The target was a NIPSNAP domain-containing protein.

Target sequence: MIYELREYVAHDHTTDRVHDRFQKATIPLFERHGLELMGFWVDAGDPRRIVYLLRFEDEQAQRRAWEGFQKDPEWKDAKQTSETDGPIVAEMSSRNLLEVPYWPSSDTGGTR

Starting antibody Fv, with its heavy (HC) and light (LC) chains each numbered sequentially: VH: EVKLLESGGGLVQPGGSQKLSCAASGFPLKDYWMSWVRQAPGKGLEWIGEISPKGERTNYTPSLKDKFIISRDNAKNTLYLQMSKVRSEDTALYYCARENSDDLDYWGQGTTLTVSS VL: DIVMTQAAFSNPVTLGTSASISCRSSKSLLNEPGFEDLYWYLQKPGQSPQLLIYQASYQASGVPDRFSSSGSGTDFTLRISRVEAEDVGVYYCAQNLHLSNTFGGGTKLEIK

Here is the predicted structure of the unmutated complex.
């Protein structure tokens, strides 16, 4: 298992459009293409910042899932619809994460 | 097999209008974004614009925005490029191309438009 | 708009040796899914362009393994190992990051 932590920061005036695109297009497309969404949050101190966590079987599955997502004509349509006045995401970051063996303890070494 | 065939080129006078066609076969045109690209003699490739699968959206290279109109007839599996007020600089080979999201994976043979002087 | 810059000519190469073609963009081509939104096309003499490389590093269907591409951000390189006579033509890089596709000026591959 590999996890990908992603953070997006909207421009000052585009936060609602970022959320609308995620709700109507991005999240349904994640399900279609095998991007398993584990959590989705807004930063408590910055309402423009979105944080979400994806899970993949391995890096190859991660690559195939993102490739399928990007090649989907519905994604291109959603991006163009939301970005007619320019990009709506000002900053983006991503990090791959691995599980540690001791957490969660019940599945990785816990005995009951 | 995917095939694209452009037509409707030829000689046109400056200030005139022309409509180019692109006949698609081997795939359902209705499912794809489509592009037009041109190439002036001895020059490089210039993207003209694109049209969404249902024809509801078009995008153009900004400098060409008012010169070209891209349209499609999905029932006829055909893409169109309407041009107006042509100038000698519009002399070029005109290609249609199928988009695989962001890349142009199949191209036609092109049709030549020549603007007389 | 994003400007794509290529030299008009490669250094001439001997058949069977490798060639490199450079492309520079005026802005980063990293897109929201995390791919480099860079594409390579070959136009052989008297032919239509054909897709060689998508997303900066992945071969299009039917493209020989001797074509590879690397780079990130603004600097990209197409490499052709074991150059063959049929590789003669003009190589274009292109981007499609936002609402428009932009081609570089093309680089002509020359054989000694």
């Amino acid at each position: 298992m590999i996890y990908e932590l992603r953070e997006y920061v909207a421009h000052d005036h585009t936060t609602d459009r970022v959320h609308d695109r995620f709700q109507k297009a991005t999240i349904p497309l994640f399900e279609r293409h095998g991007l398993e969404l584990m959590g989705f949050w807004v930063d408590a101190g910055d309402p423009r910042r979105i944080v979400y966590l994806l899970r993949f079987e391995d890096e190859q599955a991660q690559r195939r899932a993102w490739e399928g997502f990007q090649k989907d004509p519905e994604w291109k349509d959603a991006k163009q619809t939301s970005e007619t006045d320019g990009p709506i995401v000002a900053e983006m970051s991503s990090r791959n994460l691995l599980e540690v063996p001791y957490w969660p303890s019940s599945d990785t070494g816990g005995t009951r | 097999e995917v095939k694209l065939l452009e037509s409707g080129g030829g000689l046109v006078q400056p200030g005139g209008s022309q409509k180019l066609s692109c006949a698609a076969s081997g795939f359902p045109l209705k499912d794809y974004w489509m592009s037009w690209v041109r190439q002036a003699p001895g020059k490089g490739l210039e993207w003209i614009g694109e049209i969404s699968p249902k024809g509801e959206r078009t995008n153009y290279t900004p400098s060409l925005k008012d010169k070209f109109i891209i349209s499609r007839d999905n029932a006829k599996n055909t893409l169109y490029l309407q041009m107006s007020k042509v100038r000698s600089e519009d002399t070029a080979l005109y290609y249609c191309a199928r988009e695989n999201s962001d890349d142009l994976d199949y191209w036609g043979q092109g049709t030549t438009l020549t603007v007389s002087s | 708009d994003i400007v794509m810059t290529q030299a008009a000519f490669s250094n001439p190469v001997t058949l069977g040796t490798s060639a490199s073609i450079s492309c520079r963009s005026s802005k980063s081509l990293l897109n929201e899914p995390g791919f480099e939104d860079l594409y390579w096309y070959l136009q052989k003499p008297g032919q239509s362009p054909q897709l060689l490389i998508y997303q900066a590093s992945y071969q299009a269907s039917g493209v020989p393994d001797r074509f590879s591409s690397s780079g990130s951000g603004t600097d990209f390189t197409l490499r052709i190992s074991r150059v063959e006579a049929e590789d003669v033509g003009v190589y274009y890089c292109a981007q499609n990051l936002h609402l428009s596709n932009t081609f570089g000026g093309g680089t002509k591959l020359e054989i000694k």

Every structure and binding outcome described here came from computation rather than measurement.

## Round 1: LC 32

The first change was E to L at LC position 32, in CDR-L1. The glutamate had formed a salt bridge with target R21, hydrogen-bonded to Y8 and, through its backbone, to R6, and rested against Y8, W75 and M92.

Taken alone, this variant was predicted to bind less tightly than the parent sequence, the best design so far, which was kept. No reliable pose emerged, so contacts could not explain the loss.

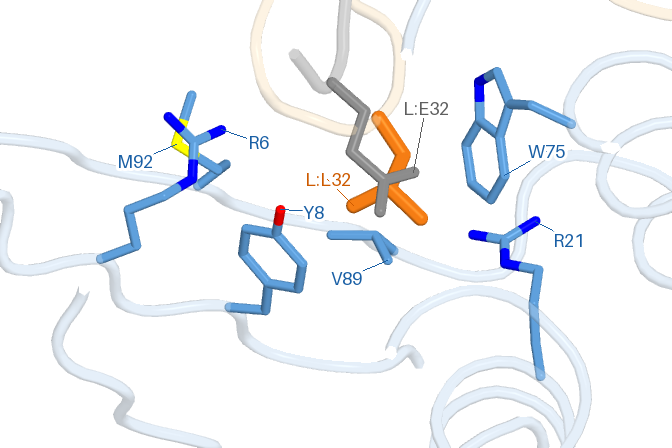
E to L at LC position 32 near target R6, Y8 and R21, with the old side chain gray, the new one orange and target residues blue. Each close-up shows one of several predicted models, with close polar atoms joined by dashes; the discussion ignores those that don't recur across predictions.

## Round 2: HC 103

D became G at HC position 103, a CDR-H3 site with no consistent target contact.

The prediction: essentially no change in binding, so the parent sequence stayed. Glycine also made no lasting contact, suggesting that this side chain mattered little to the interface.

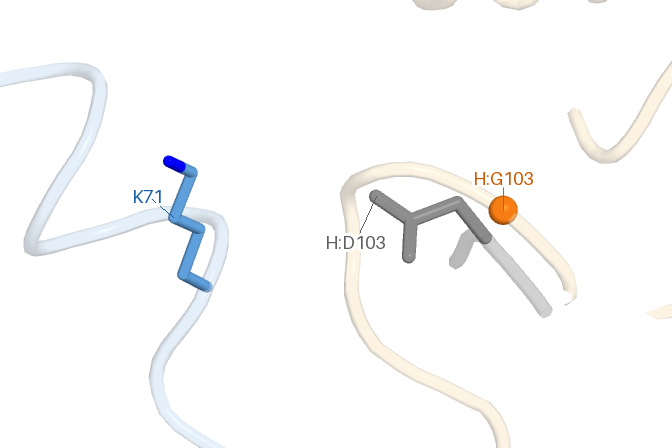
D to G at HC position 103, with target K71.

## Round 3: HC 59 and 101

This round paired N to L at HC position 59 (CDR-H2) with S to E at HC position 101 (CDR-H3). The asparagine had hydrogen-bonded to target Q80, while the serine had bonded to the backbone of target Q70 and leaned on K71.

In summary, modelled binding moved in neither direction, and neither change was kept. Both hydrogen bonds disappeared, though the glutamate still lay against target K71. Neither bond appeared essential.

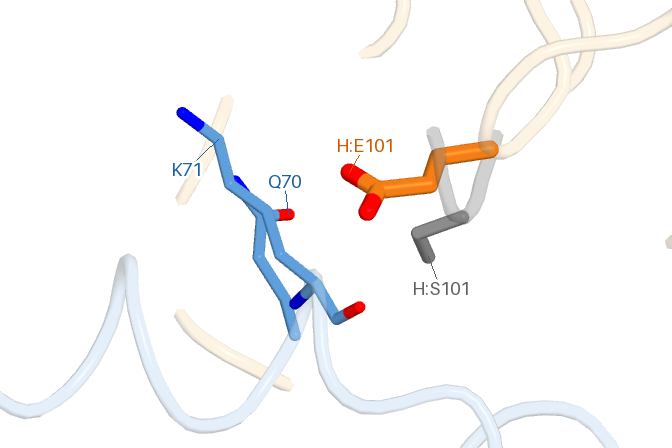
S to E at HC position 101, with target Q70 and K71.

## Round 4: LC 32 and 97

E to F at LC position 32 came with L to K at LC position 97 (CDR-L3). The glutamate had occupied the site around target Y8 and R21, and the leucine's backbone had hydrogen-bonded to target K79.

Introducing both left predicted binding intact, and the parent sequence stood. The lysine only grazed K79, while the phenylalanine nestled among target Y8, F22, W75, V89 and M92. Aromatic packing may have offset the lost polar bonds in a way the smaller leucine of round 1 could not, although the second change clouded that comparison.

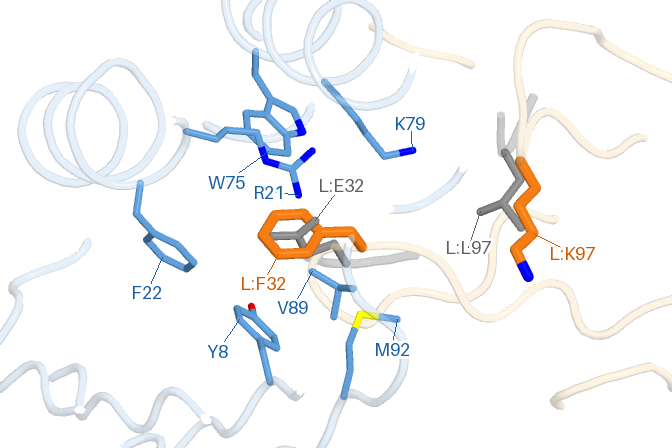
E to F at LC position 32 and L to K at LC position 97, with target Y8, R21, F22, W75 and K79.

## Round 5: HC 57 and LC 35

R to N at HC position 57 (CDR-H2) accompanied F to L at LC position 35 (CDR-L1). The arginine had hydrogen-bonded to target T81, and the phenylalanine had covered target W66, E67 and Q70.

Checked in silico, the pair looked like a wash and was dropped. The asparagine bonded to target D77 and touched Q80, while the leucine retained only Q70. New contacts, including a bond from LC D37 to target Q70, may have balanced the reduced packing.

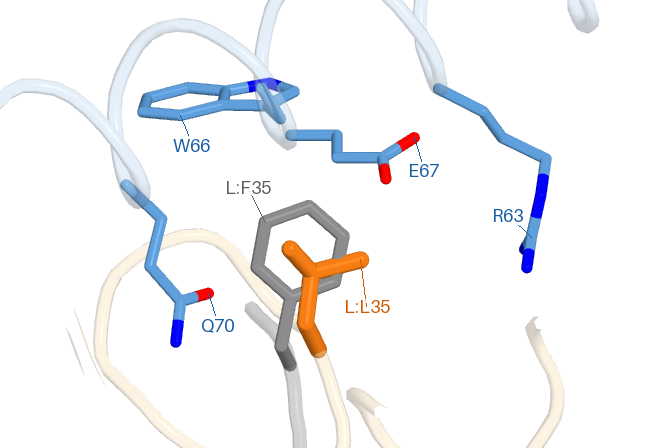
F to L at LC position 35, with target W66, E67 and Q70.

## Round 6: HC 50

E was changed to N at HC position 50 (CDR-H2), where it had made a salt bridge with target K76 and a hydrogen bond with Q80.

On its own, the variant seemed likely in the model to bind as tightly as the parent sequence, which was retained. The asparagine scarcely reached K76. HC E99 also paired with that lysine, perhaps making the lost bridge dispensable.

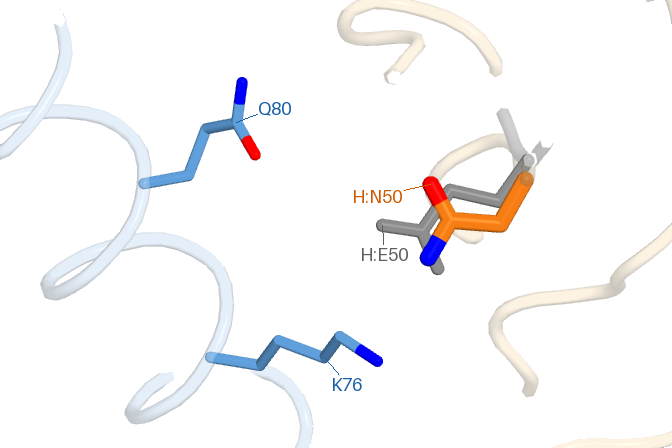
E to N at HC position 50, with target K76 and Q80.

## Round 7: HC 102 and LC 35

D to S at HC position 102 (CDR-H3) was combined with F to Q at LC position 35. The aspartate had hydrogen-bonded to target Q70, and the phenylalanine had lain across W66, E67 and Q70.

The computed verdict: a worse binder, which was discarded. Its pose was too uncertain to interpret. Polar glutamine may have suited the surface near W66 less than phenylalanine or leucine did, but either change could have been responsible.

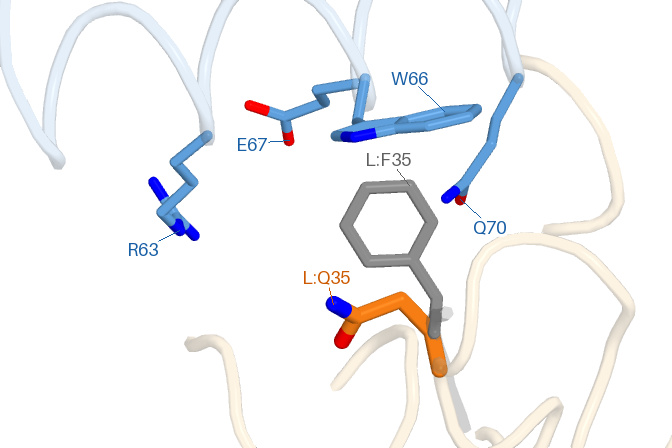
F to Q at LC position 35, with target W66, E67 and Q70.

## Round 8: HC 53

P became R at HC position 53 (CDR-H2). The proline had made no regular contact with the target.

The direction of predicted binding was upward, and this variant became the parent sequence. The arginine packed against target P73 and formed a salt bridge with D77. Its length and positive charge probably let it engage an acidic group beyond proline's reach.

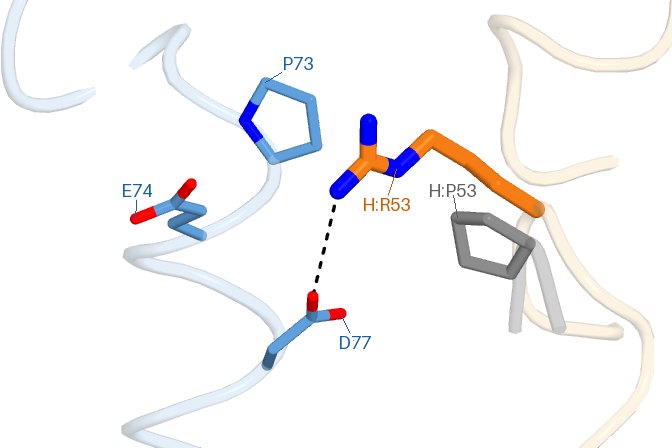
P to R at HC position 53, with target P73, E74 and D77.

## Round 9: HC 53 and LC 30

Next came R to F at HC position 53 and L to M at LC position 30 (CDR-L1). The arginine had engaged target P73 and D77, whereas the leucine had no stable partner on the target.

Introducing these changes lowered modelled binding, so neither was carried forward. Phenylalanine preserved the P73 contact but lost the salt bridge, and methionine added no contact. This pointed to the value of the charge, without isolating it.

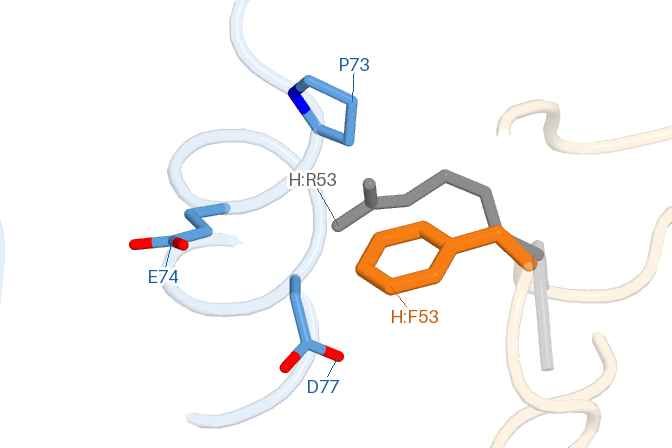
R to F at HC position 53, with target P73, E74 and D77.

## Round 10: LC 58

Y was changed to F at LC position 58 (CDR-L2). In this parent sequence, the tyrosine had only brushed target R63.

A computational check showed about equal binding, and tyrosine stayed. Phenylalanine made no persistent contact, so the hydroxyl apparently contributed little.

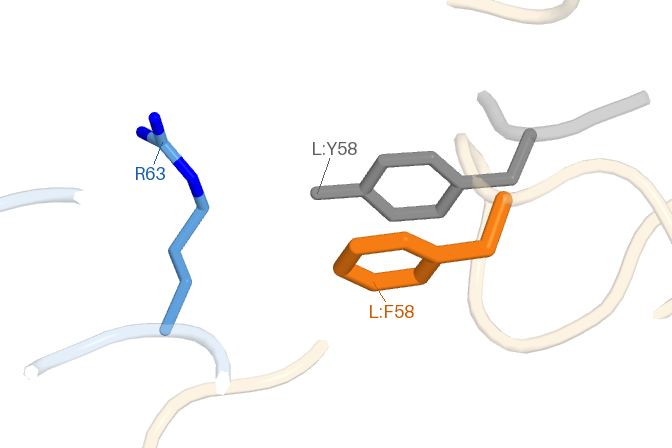
Y to F at LC position 58, with target R63.

## Round 11: HC 101

S became G at HC position 101. The serine had bonded to the backbone of target Q70 and rested on K71.

By itself, this change was predicted to give tighter binding, and it joined the parent sequence. Glycine only skimmed target Q70, K71 and K76, but LC Y39 gained a hydrogen bond to Q70. Removing the side chain may have let the loops settle differently, an option the bulkier glutamate of round 3 would not have offered.

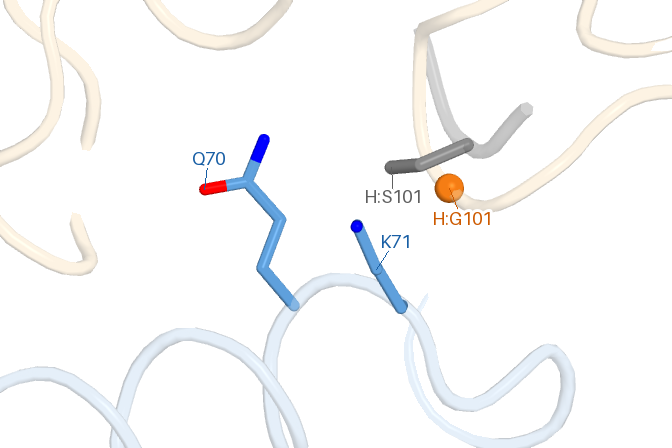
S to G at HC position 101, with target Q70 and K71.

## Round 12: LC 58

Y to F at LC position 58 was tried in the updated parent sequence, where the tyrosine packed against target R63.

The modelled result: no real change in binding, and no adoption. Phenylalanine also lay against R63, suggesting that the ring sufficed for this contact.

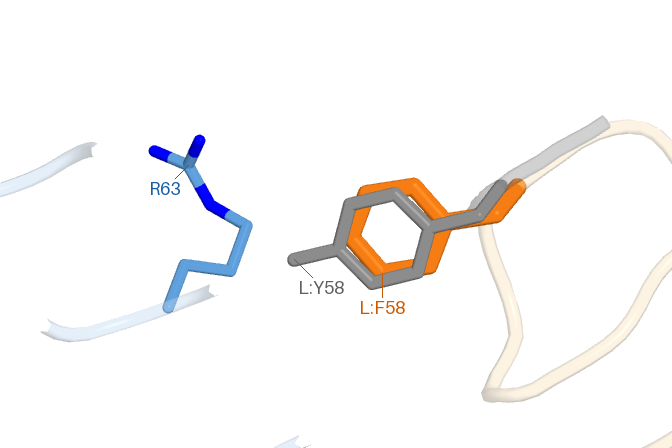
Y to F at LC position 58, beside target R63.

## Round 13: HC 57 and LC 99

R to G at HC position 57 was paired with L to I at LC position 99 (CDR-L3). Both old residues had touched target Q80, and the leucine had also met K76.

Overall, predicted binding went neither up nor down, leaving the parent sequence in place. Both replacements made only glancing contact with Q80, so close packing from these positions seemed optional.

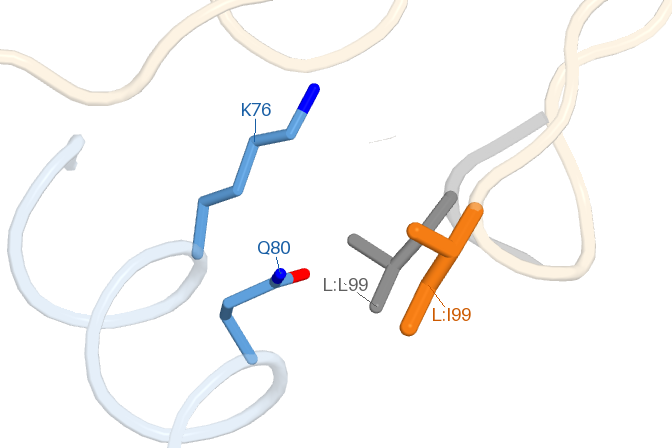
L to I at LC position 99, with target K76 and Q80.

## Round 14: HC 33 and 52

W to Y at HC position 33 (CDR-H1) came with S to D at HC position 52 (CDR-H2). The tryptophan had packed against target K76 and Q80 and hydrogen-bonded to D77, while the serine had no steady partner.

Introducing the pair raised predicted binding, and both were kept. The tyrosine lay against target P73, K76 and D77, hydrogen-bonding to Q80 and to both the backbone and side chain of D77. The aspartate sat near D77, a potentially repulsive arrangement. The richer bonding may have outweighed that cost, but neither change was tested separately.

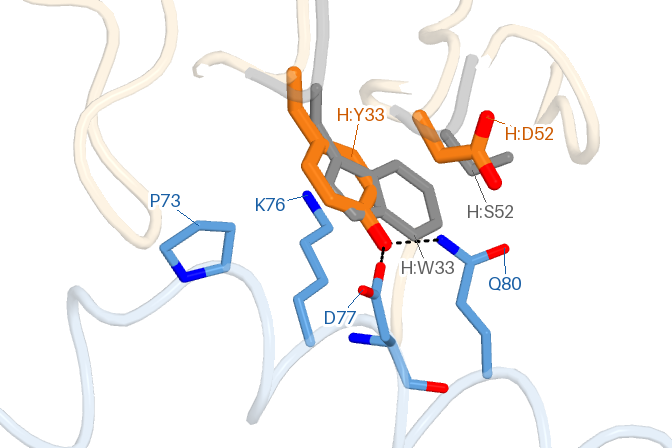
W to Y at HC position 33 and S to D at HC position 52, with target P73, K76, D77 and Q80.

## The final design

The best design carried Y33, D52, R53 and G101, all on the HC, and was predicted to bind far better than the starting antibody.

Final sequence: VH: EVKLLESGGGLVQPGGSQKLSCAASGFPLKDYYMSWVRQAPGKGLEWIGEIDRKGERTNYTPSLKDKFIISRDNAKNTLYLQMSKVRSEDTALYYCARENGDDLDYWGQGTTLTVSS VL: DIVMTQAAFSNPVTLGTSASISCRSSKSLLNEPGFEDLYWYLQKPGQSPQLLIYQASYQASGVPDRFSSSGSGTDFTLRISRVEAEDVGVYYCAQNLHLSNTFGGGTKLEIK

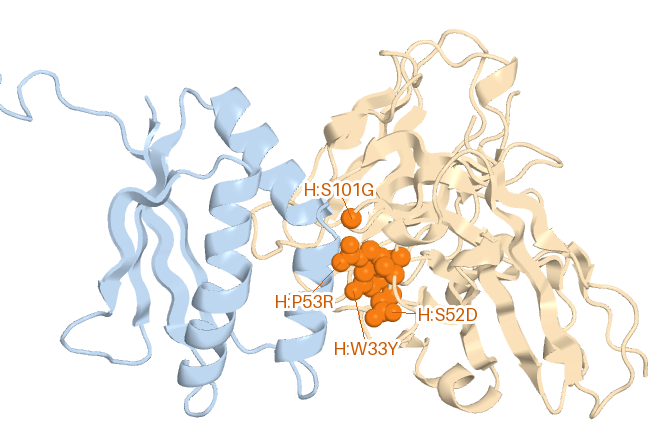
The final complex, with the target pale blue, the binder pale orange and side chains that differ from the start as orange spheres.

The predictions favored a binder gripping the target's helical surface from R63 to Q80. On the HC, that meant a long, positive side chain at 53 facing target D77, glycine at 101 near target Q70, and tyrosine at 33 together with aspartate at 52. Acidic HC E50 and E99 met target K76, although E50 was replaceable.

On the LC, the models favored glutamate at 32 for the site around target Y8 and R21, with phenylalanine a possible alternative, and a hydrophobic residue at 35. HC 57, 59 and 103 and LC 58, 97 and 99 tolerated the substitutions tried without evident gain.

The predictions argued against leucine at LC 32. Less certainly, because the changes came in pairs, they discouraged giving up the charge at HC 53 or combining glutamine at LC 35 with serine at HC 102.